Substitutions in a Minibinder for MepB Protein, Trial by Trial

The target is MepB protein, from the Terrabacteria group; the sequence shown may be one domain of it.

Target sequence: MKSIEIIKNVFSDYKLLFNENNNSDYEGFVFESLNRTYRSRLCKKTPKKVGYFVAIWEKDSNNKNTAFSSEDNVDAYIINIIDENRKGYFLFPKDILISKKILKDKNQNGKMAFRVYPSWINELNDTAKKTKEWQNKYFIDLSNNWNV
Starting binder, the first baseline: DDDDDDDDADDAGDDFLFDFLIMVAHSLRSRVRRNAGNLEKARRILQLALRFAKSAKNIAEITGDERFAELGTLFAEIAHNAKRPIRKLEKRLQ

Predicted complex (target, then binder):
């Protein structure tokens, strides 16, 4: 898994809890670091649509696809990006994904996929601009081209 | 509609980011000391410190929260401290 290298390079006391194989192309796994639990996915570049796409669903007890639950013991969600020389991740605390109606609870169904827009993605329509605006502070840019 | 302003969730998110970045800073500071004798690892630590300094500065600009500006300064100090062992090790290889 390509995203594990990014995770291990930053997170102290990394401990794999389990892999999530239902979405193998999205490199799903759950890990612990310093008493916090993180759920990780790798997003995909889509050639015909701006930004990156990530599947954020799992199988329920009836083998049906469902959005991630707000009641899971997960403190934050990591959406990794690896696109040639551009790489990094979004670190989304749980409460933000609840507020943005991405996680499922008794009042909302959640989302099984969404798009992310890192700092280098521009030329967005108005809806995508608003999405990028709230996502931006959660993005950590680890690109190789970082002459600050 | 995904632009719903939930100030309590934003504040909780900022606090989570701050605690996360503090953890990264403590880790990198310790790693600078532990890896002063290893050029490859020292260069990787420098790269990370610079990247996190930029991330913290960006968050400070977005939020107006001075805690993140202080973190940016802290990561910049860690990056500065990582350069000394790198220069020493590079000298030995020449």
């Amino acid at each position: 898994m390509k995203s594990i290298e990014i995770i291990k390079n930053v997170f102290s006391d990394y401990k794999l809890l389990f892999n999530e194989n239902n979405n193998s192309d999205y490199e799903g796994f759950v890990f612990e670091s310093l008493n916090r639990t993180y759920r990780s996915r790798l997003c995909k570049k889509t050639p015909k649509k701006v930004g990156y796409f990530v599947a954020i669903w799992e199988k329920d007890s009836n083998n049906k696809n469902t959005a991630f639950s707000s009641e899971d013991n997960v403190d934050a969600y990591i959406i990794n990006i690896i696109d040639e020389n551009r790489k990094g991740y979004f670190l989304f605390p749980k409460d933000i994904l609840i507020s943005k109606k991405i996680l499922k609870d008794k009042n909302q169904n959640g989302k099984m996929a969404f798009r992310v827009y890192p700092s280098w993605i521009n030329e967005l329509n108005d809806t995508a601009k608003k999405t990028k605006e709230w996502q931006n502070k959660y993005f950590i840019d680890l690109s190789n081209n970082w002459n600050v | 509609d995904d632009d719903d302003d939930d100030d309590d969730a934003d504040d909780a998110g900022d606090d989570f980011l701050f605690d996360f970045l503090i953890m990264v800073a403590h880790s990198l500071r310790s790693r600078v000391r532990r890896n002063a004798g290893n050029l490859e690892k020292a260069r990787r630590i420098l790269q990370l410190a610079l990247r996190f300094a930029k991330s913290a500065k960006n968050i400070a600009e977005i939020t107006g929260d001075e805690r993140f500006a202080e973190l940016g300064t802290l990561f910049a100090e860690i990056a500065h401290n990582a350069k000394r062992p790198i220069r020493k090790l590079e000298k030995r290889l020449q």

Every structure and every outcome below is computed, not measured, so the binding effects may be plausible but remain predictions.

Q: Trial 1 makes the substitution Ala12Arg near the start of the binder's first helix, swapping a very small side chain for a long, positively charged one. How does it rank against the starting design?

A: It ranks better in silico, and Ala12Arg is carried forward into the baseline. The binder's Ala12 only touches the target's Asp95, whereas Arg12 forms a salt bridge with it. Nearby, the binder's Ala9 also comes to rest against Asp95, while Leu17 lets go of the target's Lys137. The likely reason for the gain is charge: a basic side chain now faces an acidic one.

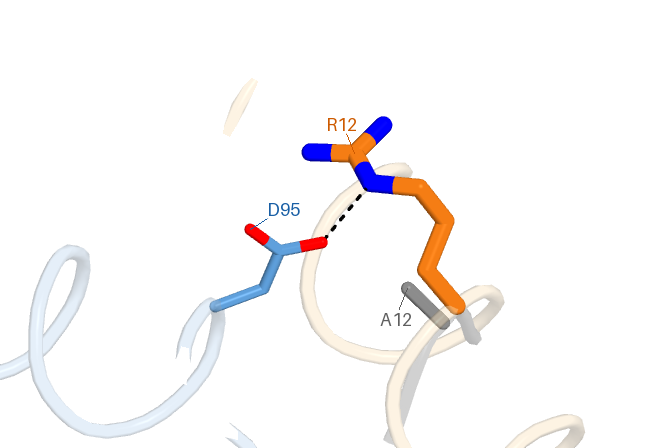
Close-up of Ala12Arg, with the old side chain in gray, the new one in orange and the target's Asp95 in blue. Throughout, dashed lines are the polar contacts of just the one model drawn; a bond that most other predictions lack is treated as absent in the text.

Q: Trial 2 turns to Phe16, further along the first helix, and makes the substitution Phe16Glu. What happens when an aromatic ring gives way to an acid here?

A: The variant ranks far worse, and the baseline stays as it is. Phe16 lies against the target's Arg36, Tyr38, Asp75, Ala76 and Pro93. Glu16 keeps Pro93 and gains a salt bridge with Arg36, but its contacts with Tyr38, Asp75 and Ala76 disappear. The new ion pair evidently does not make up for the loss in the model, probably because a charged side chain is a poor substitute for a large nonpolar ring at this spot.

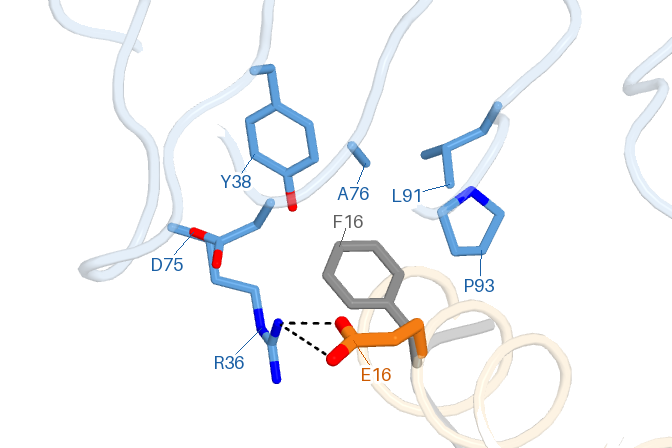
Close-up of Phe16Glu with the target's Arg36, Tyr38, Asp75, Ala76, Leu91 and Pro93.

Q: Trial 3 moves to the second helix with Leu48Lys, replacing a greasy side chain with a positively charged one. Does the baseline hold?

A: It does: Leu48Lys underperforms it in silico by a large margin. On paper the contacts look richer, not poorer. Leu48 makes only glancing contact with the target's Asn9, Val10 and Leu142, while Lys48 hydrogen-bonds to both the side chain and the backbone of Asn9. Elsewhere, the binder's Met23 picks up Phe11. The listed contacts therefore do not explain the result. One possibility is that the position favors a nonpolar side chain and pays for a charge.

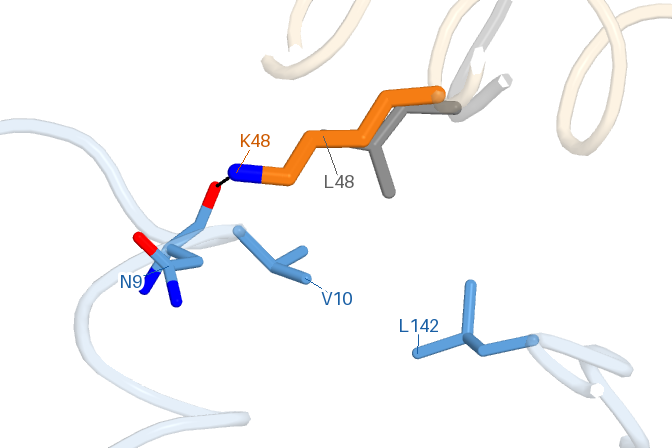
Close-up of Leu48Lys with the target's Asn9, Val10 and Leu142.

Q: Trial 4 is Ser27Glu, in the later part of the first helix, where a small polar side chain becomes a longer acidic one. Which way does the ranking go?

A: Hardly either way; the variant ranks about the same, and the baseline is kept. Ser27 hydrogen-bonds to the target's Ser12, and Glu27 gives that up for light contact with Val10 and Ser12. At the same time the binder's Met23 reaches Phe11 and Val24 reaches Val10. These small gains may offset the lost hydrogen bond, which in any case does not seem essential in the model.

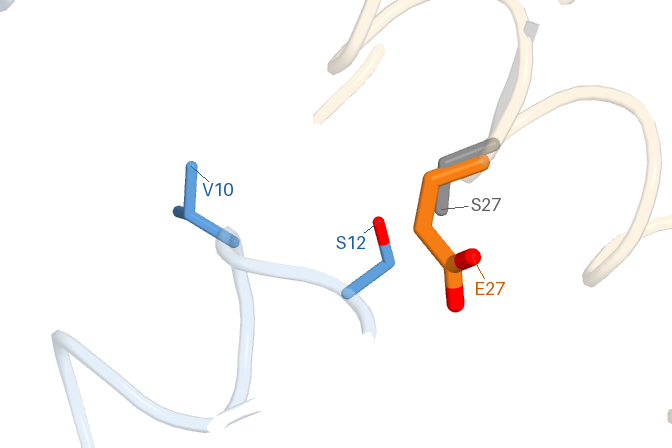
Close-up of Ser27Glu with the target's Val10 and Ser12.

Q: Trial 5 makes the substitution Phe20Leu, one helical turn after Phe16. Can a smaller, nonaromatic side chain do the job of the ring?

A: Not according to the prediction, which places Phe20Leu far below the baseline. Phe20 sits against the target's Phe11, Leu91 and Ile140; Leu20 keeps the first two and loses Ile140. A new contact between the binder's Gln47 and Asn145 does not rescue the ranking. Leucine is nonpolar too, so greasiness alone appears not to be enough; the missing size or aromatic character may matter.

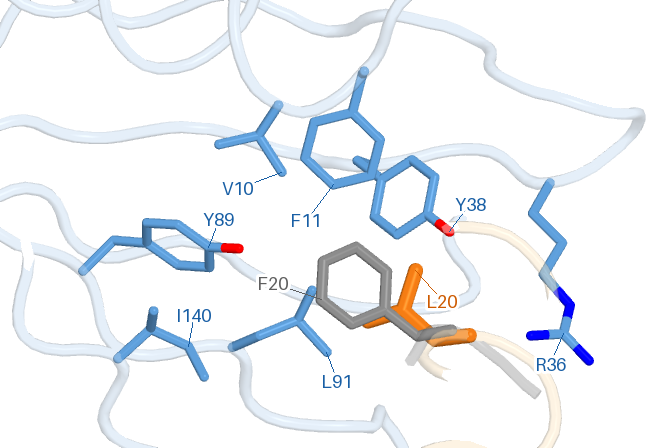
Close-up of Phe20Leu with the target's Val10, Phe11, Arg36, Tyr38, Tyr89, Leu91 and Ile140.

Q: Trial 6 stays at the same position with Phe20Ile, another nonpolar side chain, this time branched close to the backbone. Is the shape any better suited?

A: Phe20Ile also ranks far worse, so Phe20 remains in the baseline. Ile20 still meets the target's Leu91 and now touches Arg36, but it loses both Phe11 and Ile140. The neighboring Phe16 also loses its contact with Tyr38. As with leucine, the inference is that an aliphatic side chain does not replace the aromatic ring here.

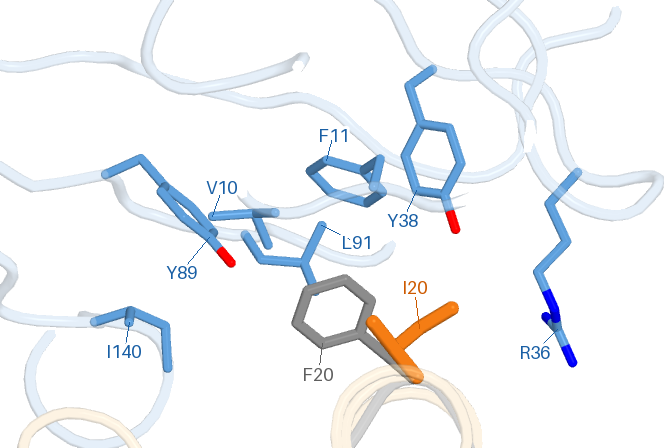
Close-up of Phe20Ile with the target's Val10, Phe11, Arg36, Tyr38, Tyr89, Leu91 and Ile140.

Q: Trial 7 tries Phe20His, which keeps an aromatic ring but makes it smaller and polar. Where does that land?

A: Phe20His outperforms the baseline in silico and joins Ala12Arg in it. His20 keeps the target's Phe11 and Leu91, and adds both packing and a hydrogen bond with Tyr89. It loses Ile140, just as the leucine and isoleucine variants do, so that contact alone cannot decide the ranking. Around it, Met23 gains Phe11 and Ser12 and Phe52 gains Tyr89, while Leu17 loses Tyr138 and Arg51 loses a hydrogen bond to the backbone of Ser143. A ring that can also hydrogen-bond is the feature that best fits all three variants.

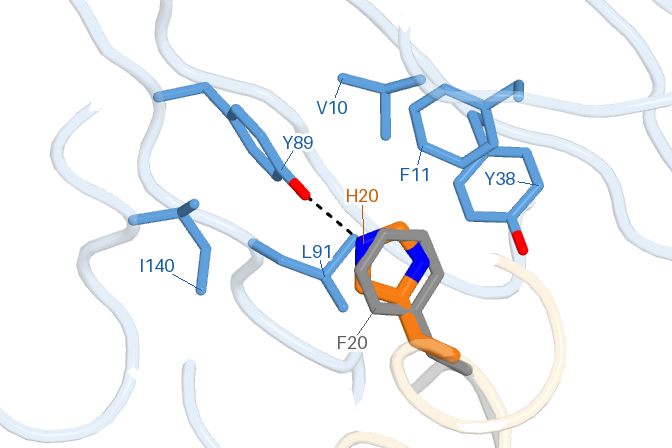
Close-up of Phe20His with the target's Val10, Phe11, Tyr38, Tyr89, Leu91 and Ile140.

Q: Trial 8 goes to the very first residue, in the loop ahead of the first helix, with Asp1Gly. Does removing one acid from an acidic stretch matter?

A: The ranking is about the same, and the baseline is unchanged. Neither Asp1 nor Gly1 has a steady contact with the target. Farther along, the binder's Asp6 gains a hydrogen bond to Ser99 and Ala9 loses Asp95. With no contact at the substituted position, a neutral result is unsurprising.

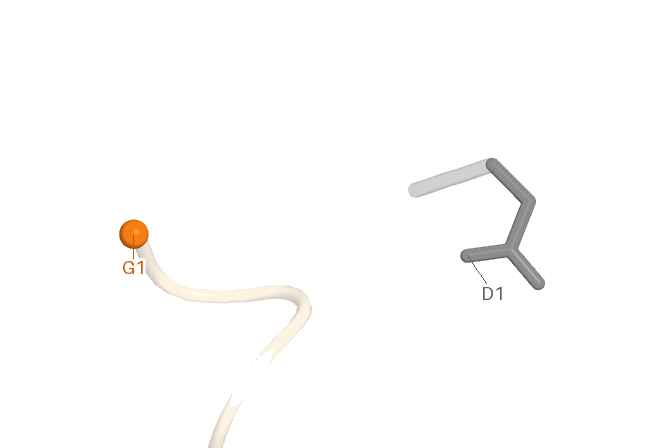
Close-up of Asp1Gly, with the old binder laid onto the new pose and no target residue close enough to be drawn.

Q: Trial 9 is Asp10Asn, early in the first helix, a swap that removes a negative charge at nearly constant size. Is the charge needed?

A: Apparently not, since the variant is level with the baseline, which stays. Asp10 merely grazes the target's Ile96 and Lys137; Asn10 grazes the same two, plus Tyr138. Hydrogen bonds also appear from the binder's Asp6 to Ser99 and from Arg51 to the backbone of Ser143. Such light contact at position 10 probably leaves little for the charge to do.

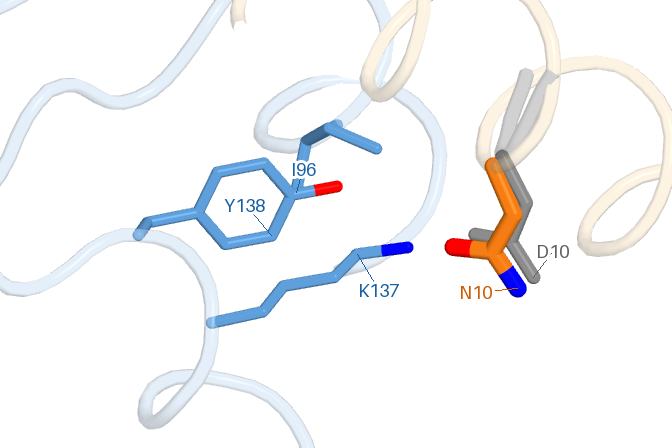
Close-up of Asp10Asn with the target's Ile96, Lys137 and Tyr138.

Q: Trial 10 makes the substitution Arg51Tyr in the second helix, exchanging a positive charge for an aromatic ring with a hydroxyl. What does the model make of it?

A: It sees no clear difference, and Arg51 stays in the baseline. Arg51 forms a salt bridge with the target's Asp141, hydrogen-bonds to that residue's backbone and touches Leu142. Tyr51 loses Asp141 altogether, but packs on Leu142, Ser143 and Asn144 and hydrogen-bonds to the backbone of Ser143. Ala9 also loses Asp95. The two sets of contacts seem to be worth about the same in the prediction.

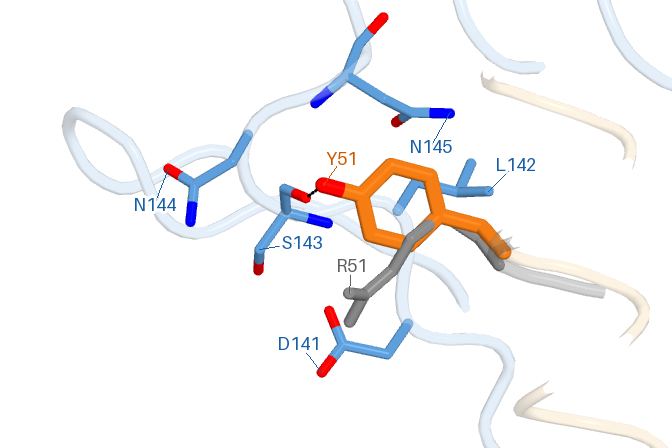
Close-up of Arg51Tyr with the target's Asp141, Leu142, Ser143, Asn144 and Asn145.

Q: Trial 11 is Asp14Asn in the first helix, again an acid replaced by its neutral look-alike. How much does the ranking move?

A: Very little: Asp14Asn ranks about the same and is not carried forward. Asp14 has a salt bridge with the target's Lys137, and Asn14 holds the same lysine through a hydrogen bond. Arg51 gains a hydrogen bond to the backbone of Ser143 as well. Keeping a polar partner for Lys137 may be sufficient here, with or without the full charge.

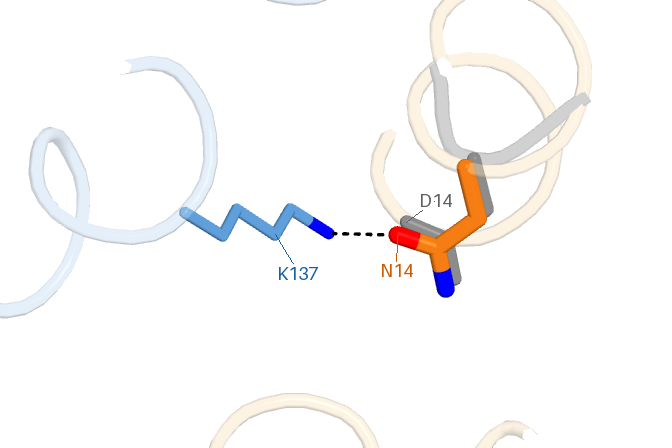
Close-up of Asp14Asn with the target's Lys137.

Q: Trial 12 returns to the leading loop with Asp4Leu, an acid changed to a nonpolar side chain. Better, worse or neither?

A: Neither; it matches the baseline, which is retained. Asp4 rests against the target's Ser99, and Leu4 has no steady contact at all. Asp6 now hydrogen-bonds to Ser99, and Arg51 to the backbone of Ser143. The contact made by Asp4 is probably too minor to affect the predicted binding much.

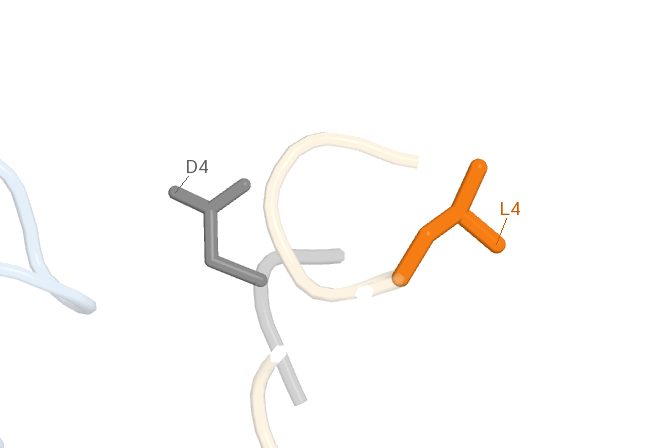
Close-up of Asp4Leu, with the old binder laid onto the new pose and no target residue close enough to be drawn.

Q: Trial 13 makes the substitution Gln47Tyr in the second helix, bringing in a larger, aromatic side chain. Does the extra size pay?

A: Not visibly, as the variant ranks about the same and Gln47 is kept. Gln47 hydrogen-bonds to the target's Asn145. Tyr47 instead hydrogen-bonds to the backbones of Leu142 and Ser143 and packs on Asn144 and Val148. More contacts bring no predicted advantage, and the contacts themselves do not say why.

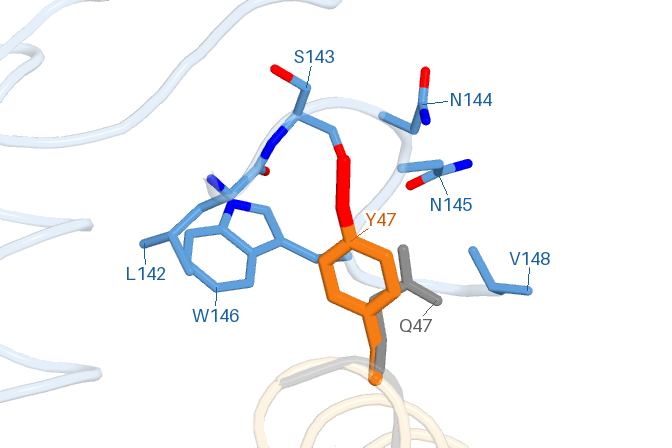
Close-up of Gln47Tyr with the target's Leu142, Ser143, Asn144, Asn145, Trp146 and Val148.

Q: Trial 14 is Met23Gln in the first helix, trading a nonpolar side chain for a polar one of similar length. Is grease required at this position?

A: The prediction does not insist on it: Met23Gln is on a par with the baseline, which stays put. Met23 touches the target's Phe11, Ser12 and Leu34, and Gln23 retains only Leu34. The similar length may help glutamine stand in, though the lost contacts would have suggested some cost.

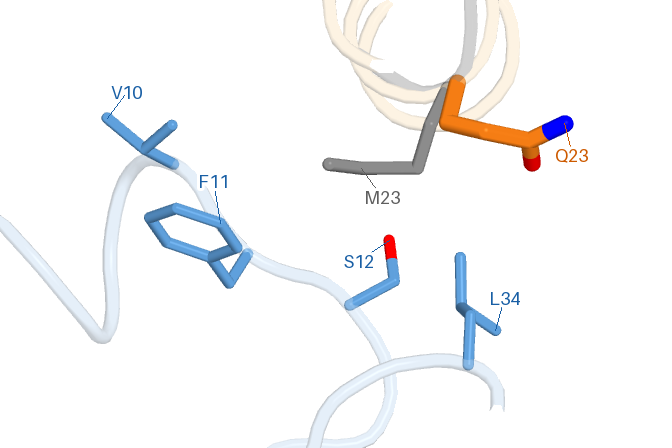
Close-up of Met23Gln with the target's Val10, Phe11, Ser12 and Leu34.

Q: Trial 15 makes the substitution Phe52Trp in the second helix, one aromatic side chain for a bulkier one. Does the larger ring system fit?

A: Phe52Trp ranks worse, so the baseline keeps Phe52. Both side chains pack on the same target residues, Val10, Tyr89, Ile140 and Leu142, and Arg51 even gains packing and a backbone hydrogen bond at Ser143. The contact list thus offers no explanation. Tryptophan's extra bulk may be hard to accommodate, but that is only a guess.

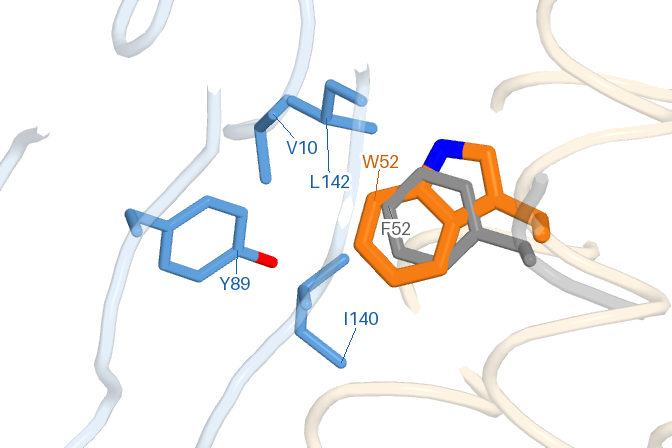
Close-up of Phe52Trp with the target's Val10, Tyr89, Ile140 and Leu142.

Q: Trial 16 is Ala9Tyr at the start of the first helix, where a tiny side chain becomes a large aromatic one. What comes of the added reach?

A: Much rearrangement, but a ranking about the same, so Ala9 remains. Ala9 touches the target's Asp95; Tyr9 packs on and hydrogen-bonds to Lys137 instead, and the backbone of Asp10 also hydrogen-bonds to that lysine. Meanwhile Arg12 gives up its salt bridge with Asp95 for Ser99 and Ile96. The new contacts may simply balance the lost ones.

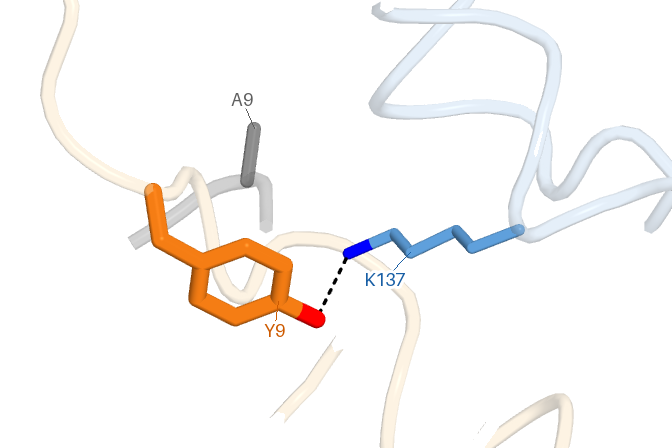
Close-up of Ala9Tyr, with the old binder laid onto the new pose and the target's Lys137 drawn.

Q: Trial 17 revisits the leading loop with Asp4Val, a smaller nonpolar side chain than the leucine tried there before. Does it behave differently?

A: No, it too ranks about the same, and the baseline stands. Val4, like Leu4, has no steady contact with the target, and the touch on Ser99 is lost. Both results suggest that this position has little influence on the prediction.

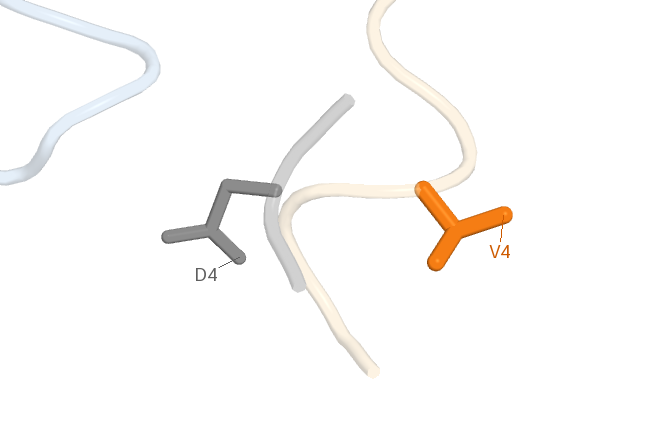
Close-up of Asp4Val, with the old binder laid onto the new pose and no target residue close enough to be drawn.

The overall best is therefore the starting design with Ala12Arg + Phe20His, which ranks far better than the start in silico.

Final binder: DDDDDDDDADDRGDDFLFDHLIMVAHSLRSRVRRNAGNLEKARRILQLALRFAKSAKNIAEITGDERFAELGTLFAEIAHNAKRPIRKLEKRLQ

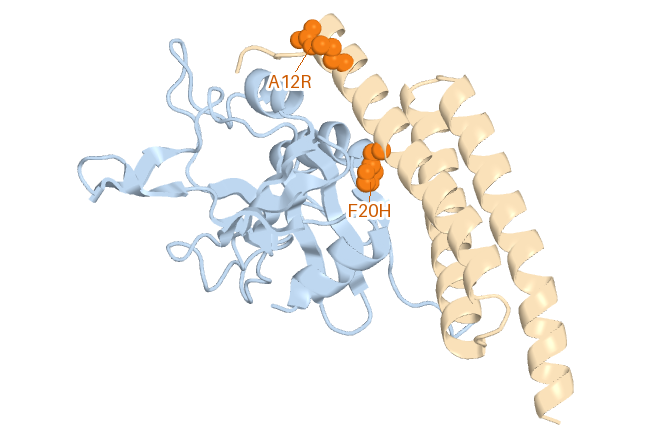
The whole final complex, with the target in pale blue, the binder in pale orange and the side chains that differ from the start as orange spheres.

Q: What, then, does this target want from a binder?

A: The predictions favor an aromatic core reaching the target from both helices. Position 16 calls for a large nonpolar ring against Arg36, Tyr38, Ala76 and Pro93, and an acid there is best avoided, even one that pairs with Arg36. Position 20 favors a ring that can also hydrogen-bond, as histidine does with Tyr89; leucine and isoleucine both fare badly. Position 52 prefers phenylalanine to the bulkier tryptophan, and position 48 prefers leucine to lysine, though the contacts explain neither preference. At the edge, a basic side chain at position 12 suits the acidic Asp95, although the Ala9Tyr trial shows that this salt bridge can be exchanged for other contacts without a clear loss. Positions 4, 9, 10, 14, 23, 27, 47 and 51 tolerate the changes tried, so they look like places to adjust other properties rather than to seek stronger predicted binding. Asp19, paired with Arg36, and Arg31, bonded to the backbone of Asn9, are untested, and keeping them is the cautious choice.